A binder at this site had to reconcile oily and charged chemistry on one surface. The target, a COX assembly mitochondrial protein from Trebouxiophyceae (possibly a single domain of it), presented helices and a loop on which aromatic and aliphatic side chains lay among lysines, arginines and glutamates. Covering the nonpolar groups risked cutting their charged neighbors off from water.

Target sequence: MKLPEQHVSRKVEEALLYRLKQKALEECKERAQAYADCCSGRVFSAVWSCREEFKDLNVCLSQHTTPQVLNELKRRWMEAGQPETPKWDALLKNL

Starting minibinder, 92 residues: MKELAKEVLRDIIRELERIDKILEKIEEPSEELLEAINIIFDQADLALIYLEGENPTDKVRELLQIQLNYRKLGPKVLKKIIRMIKEVLAEN

The two are predicted to dock like this:
């Protein structure tokens, strides 16, 4: 495995992970909408009532939030000069 | 979406509290239980992102990271996660 870039601080990793999950939701928006529709229409716990819709969504999300993708996002952040206010569209492009 | 996210998080808290009581009675959770917990954490992450949007608090960002490392951190972390989700709900 080719190496890695520098590890980032815990606070930076938390911020990068949050943004990566937001991007994944945008990429998976049709499945996210199906899950939301299920949650809105139920009377009982969404945790179990909508598990199939969530599992379909989660398969899609996992394709966009792998450790490899997160490490590439960290690398791009470092290369951009460790900005405090990242240009998120540029960092997340083609991930 | 914000009110739906809150309802889902309330459901999640109830399920996690049930699991926490189970974990107090067993020494080594099965793989099936660990997978169920991970699925619930993934559902919580989704609801938290919808609740806070583009400007998340430090607490929500930390929650996403802690849940990712749950297996390494052990069962005491579940009580912390439940408390943090309750705090996010109380603040929204």
């Amino acid at each position: 495995m080719k190496l890695p870039e520098q590890h980032v601080s815990r606070k930076v990793e938390e911020a990068l992970l949050y943004r990566l999950k937001q991007k994944a939701l945008e990429e998976c928006k049709e499945r996210a909408q199906a899950y939301a529709d299920c949650c809105s229409g139920r009377v009982f716990s969404a945790v179990w009532s909508c598990r199939e819709e969530f599992k379909d969504l989660n398969v899609c999300l996992s394709q966009h939030t792998t450790p490899q993708v997160l490490n590439e996002l960290k690398r791009r952040w470092m290369e951009a000069g460790q900005p405090e206010t990242p240009k998120w569209d540029a960092l997340l492009k083609n991930l | 979406m914000k009110e739906l996210a809150k309802e889902v998080l309330r459901d999640i808290i109830r399920e996690l509290e049930r699991i926490d009581k189970i974990l107090e009675k067993i020494e080594e959770p099965s793989e099936e239980l660990l997978e169920a917990i991970n699925i619930i954490f993934d559902q919580a992450d989704l609801a938290l992102i919808y609740l806070e949007g583009e400007n998340p608090t430090d607490k929500v960002r930390e929650l996403l990271q802690i849940q990712l490392n749950y297996r390494k951190l052990g069962p005491k972390v579940l009580k912390k996660i439940i408390r943090m989700i309750k705090e996010v709900l109380a603040e929204n």

All structures and changes in binding described here were computed predictions, not experimental observations. Each variant was made from, and compared with, the best design up to that point, called the reference.

## Variant 1: L4H

L4H, in helix 1 of the binder, was predicted to strongly disfavor binding. Leu4 had rested against Ala36, Cys39 and Ser40 of the target, and with histidine there the binder could not be placed reliably. That patch of small side chains probably suited an aliphatic group better than a polar ring. The starting design remained the reference.

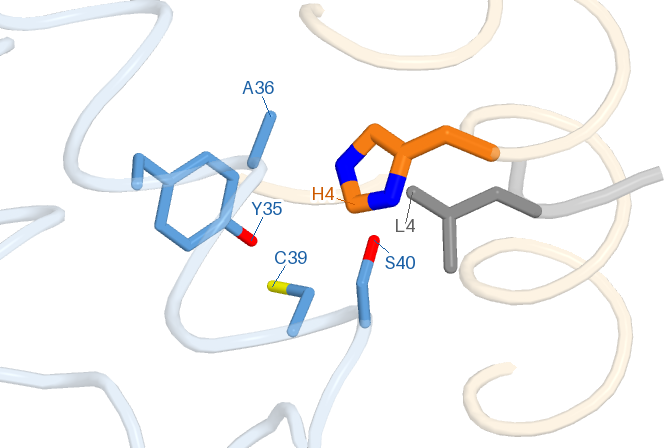
L4H beside target Tyr35, Ala36, Cys39 and Ser40, with the old side chain gray, the new one orange and target residues blue. Each close-up shows one of several predicted models, with close polar atoms joined by dashes; the text goes by what most predictions agree on, which may be fewer bonds.

## Variant 2: L68R

L68R, in helix 3, made the binder far more potent than the reference in the prediction. Leucine had only grazed target Leu17, whereas arginine lay against it and formed a salt bridge with target Glu14. A long side chain with a charged tip apparently served both neighbors, despite the like charge of target Lys21 nearby. This variant became the reference.

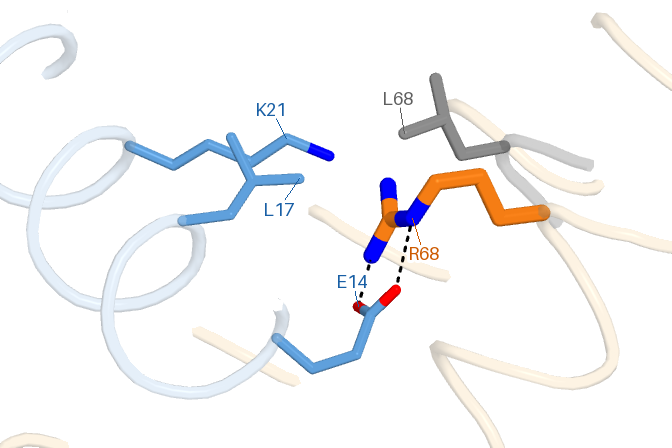
L68R with target Glu14, Leu17 and Lys21.

## Variant 3: P56V+Q65E

Predicted binding after P56V+Q65E deteriorated sharply. In the loop before helix 3, valine kept proline's contact with target Tyr18. In the helix itself, Glu65 exchanged glutamine's packing against target Arg10 and Glu14 for a salt bridge with Arg10.

Binder Gly53 also lost its backbone hydrogen bonds to target Tyr18 and Gln22. A shifted loop or an acid placed near Glu14 could have been responsible, but the pair did not separate these causes. Neither mutation was kept.

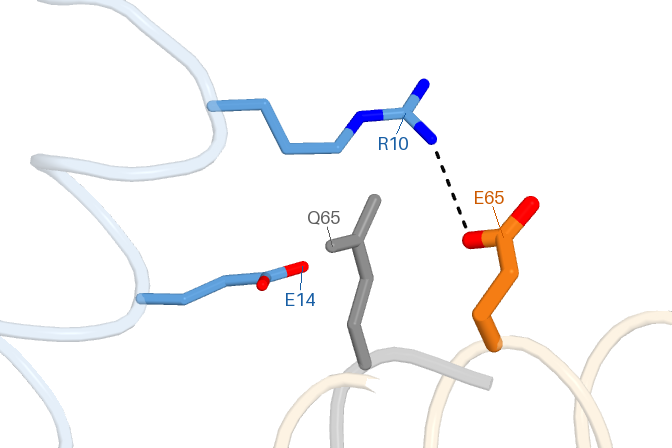
Q65E with target Arg10 and Glu14.

## Variant 4: D45T+E54Y

D45T+E54Y, in helix 2 and the following loop, was computed to disfavor binding heavily. Binder Asp45 had formed a salt bridge with target Lys21, and Glu54 a backbone hydrogen bond with target Arg19. The variant gave no dependable bound arrangement, so no new contacts could be read. Removing acids beside these basic residues was a plausible cost, though neither mutation could be blamed alone. The reference stood.

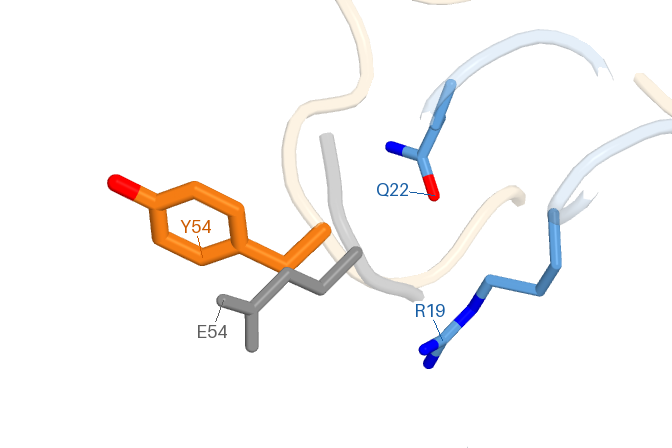
E54Y, with the variant laid onto the earlier design's pose, beside target Arg19 and Gln22.

## Variant 5: E54D+Q65Y

E54D+Q65Y was expected to render the binder more potent than the reference. Asp54 kept the backbone hydrogen bond to target Arg19, adding a salt bridge to that residue and a hydrogen bond to target Gln22. Tyr65 lay against target Arg10 and Glu14, as glutamine had.

The shorter acid may have positioned its charge better, and the ring may have offered a broader packing surface. Both mutations were carried forward, their separate contributions unknown.

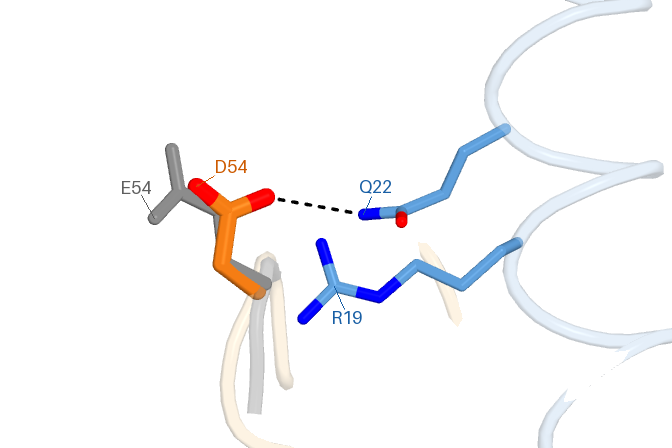
E54D with target Arg19 and Gln22.

## Variant 6: R61L

Modelled binding improved after R61L. Arginine at this helix 3 position had only skimmed target Lys11, Glu14 and Ala15, while leucine settled against Glu14, Ala15 and Tyr18. Binder Asp58 also gained a salt bridge with target Lys11, although some polar contacts elsewhere were lost. An uncharged side chain probably fitted the methyl group and aromatic ring better, and it removed a positive charge near the lysine. R61L joined the reference.

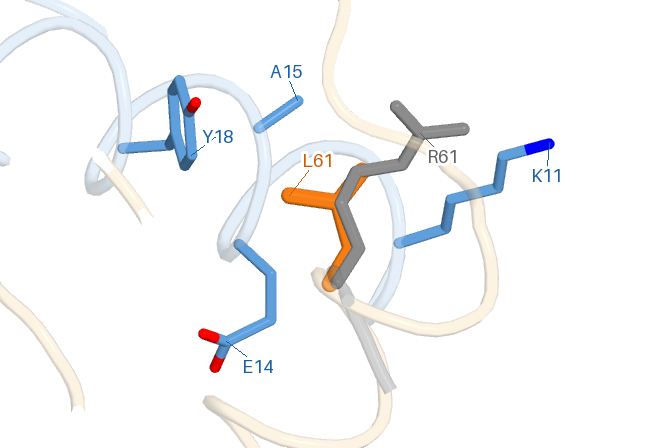
R61L with target Lys11, Glu14, Ala15 and Tyr18.

## Variant 7: L64Q

L64Q, in helix 3, had a neutral influence on predicted binding. Leucine had leaned on target Tyr18, and glutamine made only glancing contact with Tyr18 and Glu14. Binder Asp54 meanwhile regained its hydrogen bond to target Gln22. Other binder residues also covered Tyr18, which may have made this contact dispensable. Leu64 was retained.

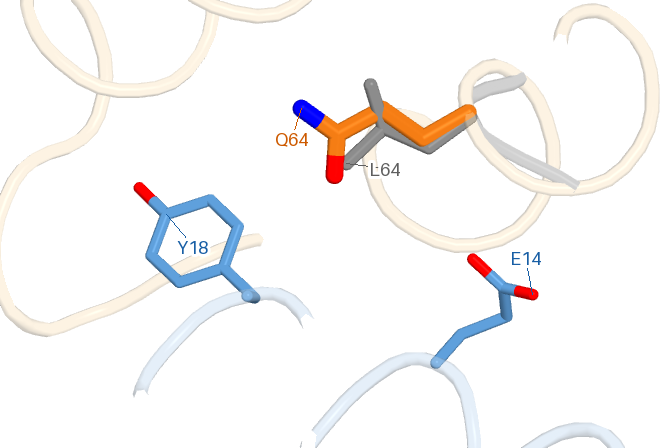
L64Q with target Glu14 and Tyr18.

## Variant 8: P56I

P56I left the binder about as potent as the reference in the calculation. Isoleucine took over the loop's contact with target Tyr18, with some rearrangement of nearby packing. Proline's ring therefore seemed unnecessary here. This hinted that Q65E had been the costlier part of variant 3, although both the replacement and the reference differed. Pro56 stayed.

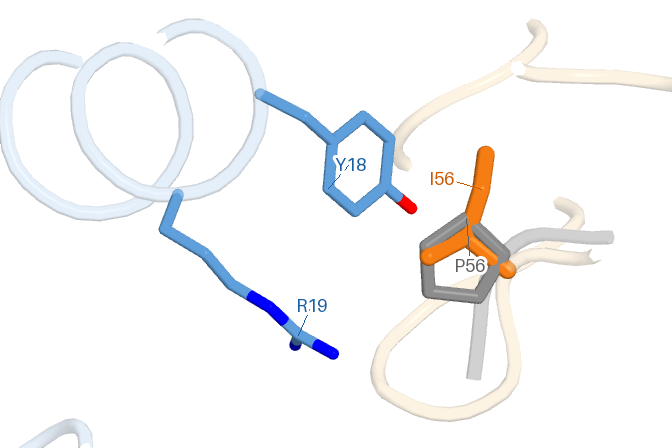
P56I with target Tyr18 and Arg19.

## Variant 9: L61Y+Y65R

Computed binding after L61Y+Y65R remained comparable. Binder Tyr61 covered target Glu14, Ala15 and Tyr18, as leucine had. Arg65 preserved tyrosine's packing against target Arg10 and Glu14 while bringing a like charge close to Arg10. Both helix 3 positions appeared to accept other large side chains that covered the same surface, though opposing effects could have cancelled. The pair was not adopted.

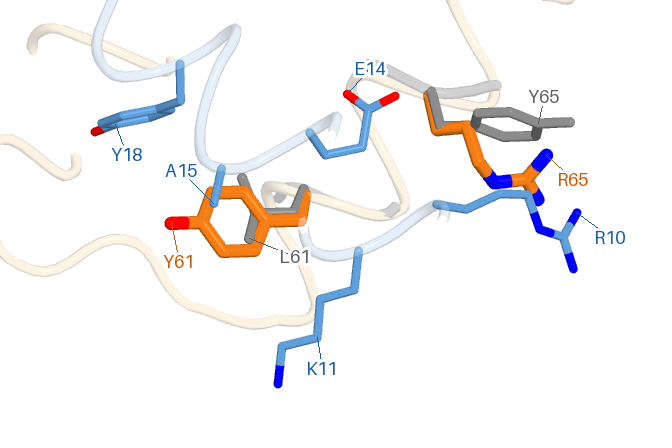
L61Y+Y65R with target Arg10, Lys11, Glu14, Ala15 and Tyr18.

## Variant 10: Y50R

Y50R, in helix 2, was predicted neither to favor nor to disfavor binding. Tyrosine had touched target Leu25, and arginine found no lasting partner. Binder Leu46 also reached Leu25, perhaps explaining why the ring was little missed. The reference was unchanged.

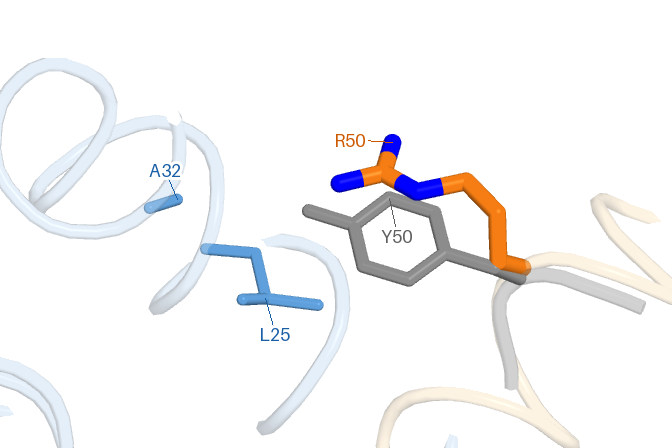
Y50R with target Leu25 and Ala32.

## Variant 11: D11R+L61Y

D11R+L61Y gave a binder of roughly equal modelled potency. In helix 1, Asp11 had hydrogen-bonded to the backbone of target Ala46. Arginine instead rested against Ala46 and bonded to the backbone of target Cys39 and Arg42. Binder Tyr61 kept leucine's partners and added target Lys11.

Backbone offers both hydrogen bond donors and acceptors, which may be why a charge reversal was tolerated in this pair. Neither mutation was carried forward.

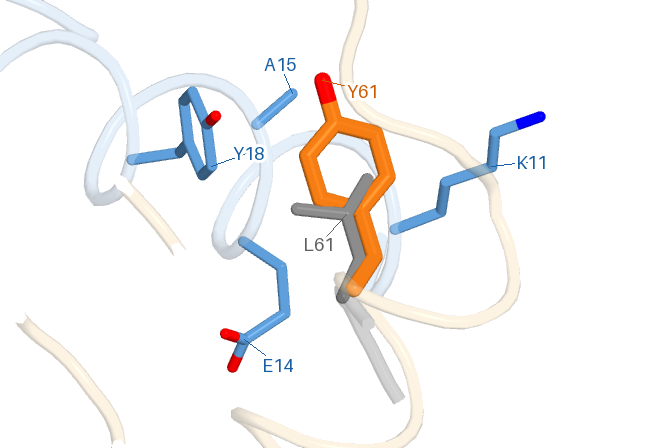
L61Y with target Lys11, Glu14, Ala15 and Tyr18.

## Variant 12: A36D+L46V

Predicted binding improved after A36D+L46V, both in helix 2. Binder Ala36 had scarcely reached target Trp48, whereas aspartate formed a salt bridge with target Arg51. Val46 kept leucine's contacts with target Leu25 and Phe54 but gave up those with the target's Leu57 and Leu61. In helix 1, Glu7 and Asp11 gained salt bridges with target Arg42.

The new charge pairs may have outweighed the lost packing, or the smaller valine may have let the helices settle differently. Both mutations entered the reference.

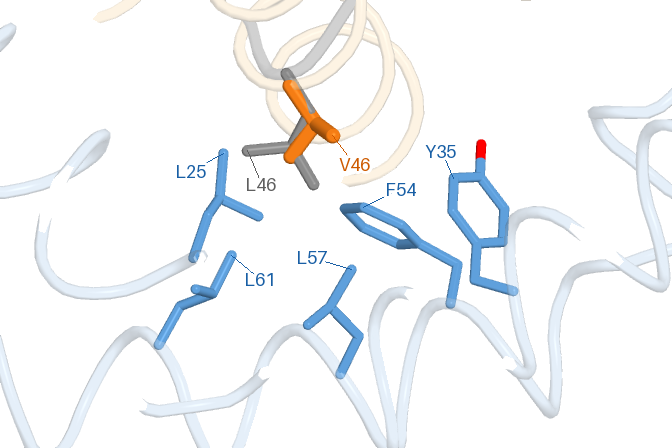
L46V with target Leu25, Tyr35, Phe54, Leu57 and Leu61.

## Variant 13: E62R

E62R, in helix 3, was computed to be neutral for binding. Glutamate had formed a salt bridge with target Arg10, and arginine made no persistent contact. Salt bridges open to water often contribute little net energy, which may have applied here. Glu62 was kept.

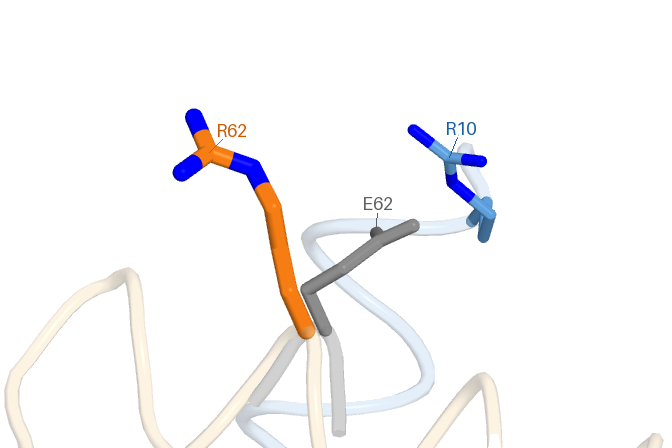
E62R with target Arg10.

## Variant 14: E52V

E52V, at the end of helix 2, was expected to leave the binder about equally potent. Glutamate and valine alike only brushed target Tyr18, suggesting a peripheral position. Some contacts elsewhere disappeared, including the hydrogen bond from binder Gln43 to target Tyr35, without evident cost. The reference stood.

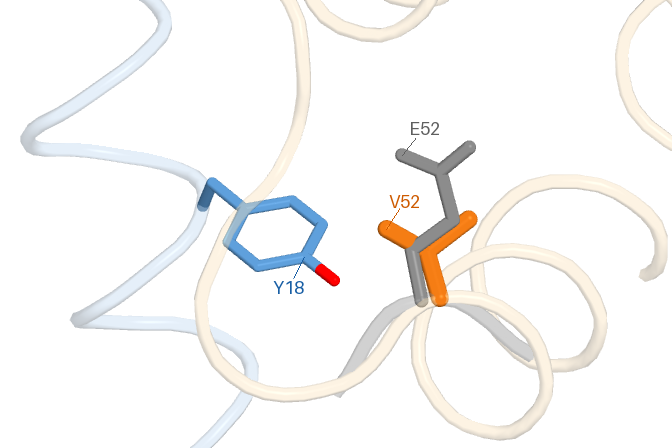
E52V with target Tyr18.

## Variant 15: D54A

Modelled binding after D54A remained comparable. Alanine preserved the loop's backbone hydrogen bond to target Arg19 but lost aspartate's salt bridge with Arg19 and hydrogen bond to target Gln22. Those side-chain contacts thus seemed dispensable in this reference, a caution against crediting them for variant 5 or blaming variant 4 on the charge lost at this position. Asp54 was retained.

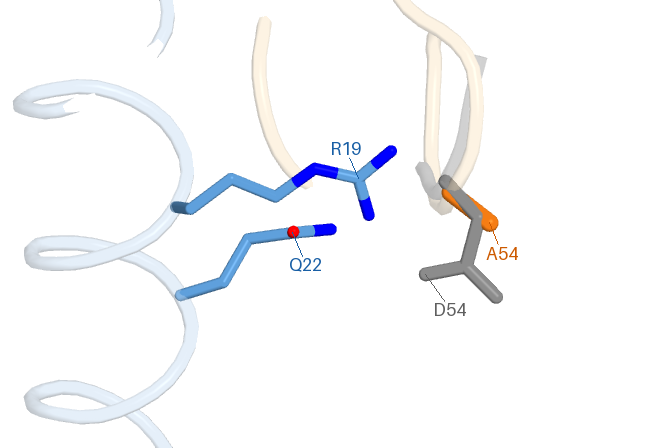
D54A with target Arg19 and Gln22.

## Variant 16: D36L+Q43R

D36L+Q43R, in helix 2, was predicted to disfavor binding. Leu36 lost aspartate's salt bridge with target Arg51 and found no steady replacement. Arg43 still touched target Phe54 but dropped glutamine's hydrogen bond to target Tyr35, lying against target Val47 and Arg51 instead. Binder Glu15 also lost its hold on target Trp48.

Removing an acid and adding a base beside Arg51 probably made a poor electrostatic match, although neither mutation was tested alone. Both were set aside.

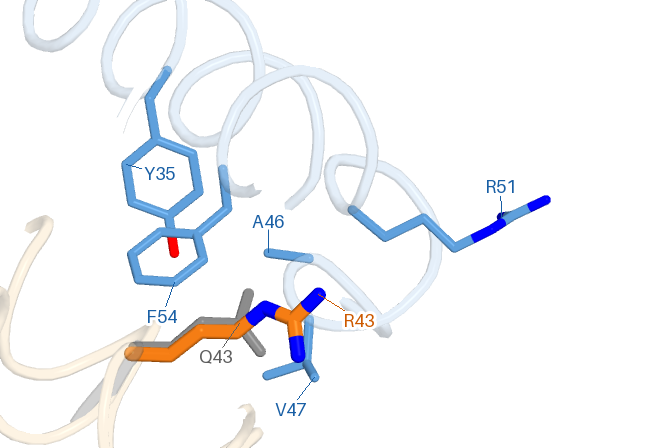
Q43R with target Tyr35, Ala46, Val47, Arg51 and Phe54.

## Variant 17: Y65R

Y65R alone left predicted potency level with the reference. Like tyrosine, arginine lay along target Arg10 and Glu14, despite sharing the charge of Arg10. Together with variant 9, this suggested that the position did not need an aromatic ring so long as the packing was maintained. Tyr65 stayed.

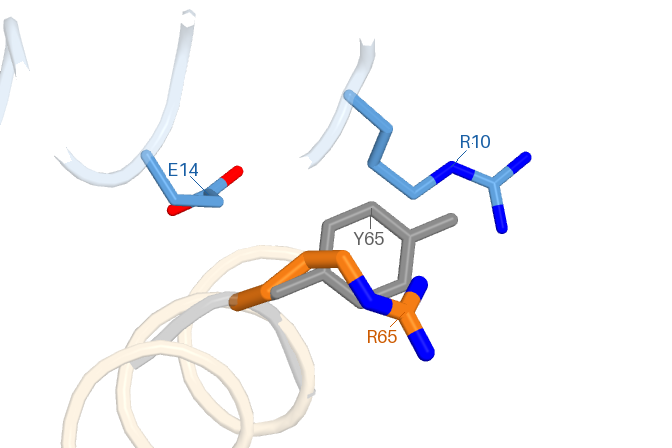
Y65R with target Arg10 and Glu14.

## The resulting design

The best design was variant 12, which carried A36D+L46V+E54D+R61L+Q65Y+L68R. Its predicted binding was far better than that of the starting design, and its interface was modelled with confidence.

Final sequence: MKELAKEVLRDIIRELERIDKILEKIEEPSEELLEDINIIFDQADVALIYLEGDNPTDKVLELLYIQRNYRKLGPKVLKKIIRMIKEVLAEN

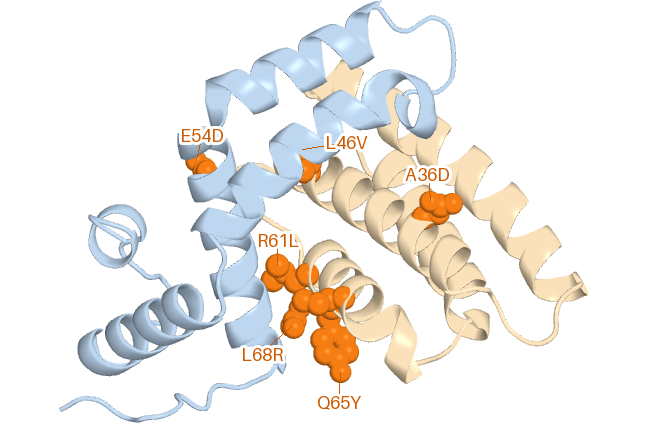
The whole final complex, with the target pale blue, the binder pale orange and side chains that differ from the start as orange spheres.

## What the target wanted from a binder

The clearest preferences in the predictions came from single mutations. They favored leucine over histidine at binder position 4, against target Ala36, Cys39 and Ser40. At position 68 they favored arginine, which paired with target Glu14 while touching Leu17. At position 61 they favored leucine over arginine against target Glu14, Ala15 and Tyr18, with tyrosine tolerated in paired mutations.

Other preferences emerged only in combination. The predictions favored Asp36 facing target Arg51 together with Val46 against target Leu25 and Phe54, and Asp54 together with Tyr65. Alanine could stand in at 54 and arginine at 65, and binder positions 50, 52, 56, 62 and 64 each accepted a single substitution with little predicted change.

The calculations argued against a polar ring at position 4 and against P56V+Q65E, D45T+E54Y and D36L+Q43R. By inference, they favored keeping the binder's acids opposite target Lys21 and Arg51, preserving the backbone hydrogen bonds of binder Gly53, and avoiding an acid at position 65 beside target Glu14 or a base at position 43 beside target Arg51.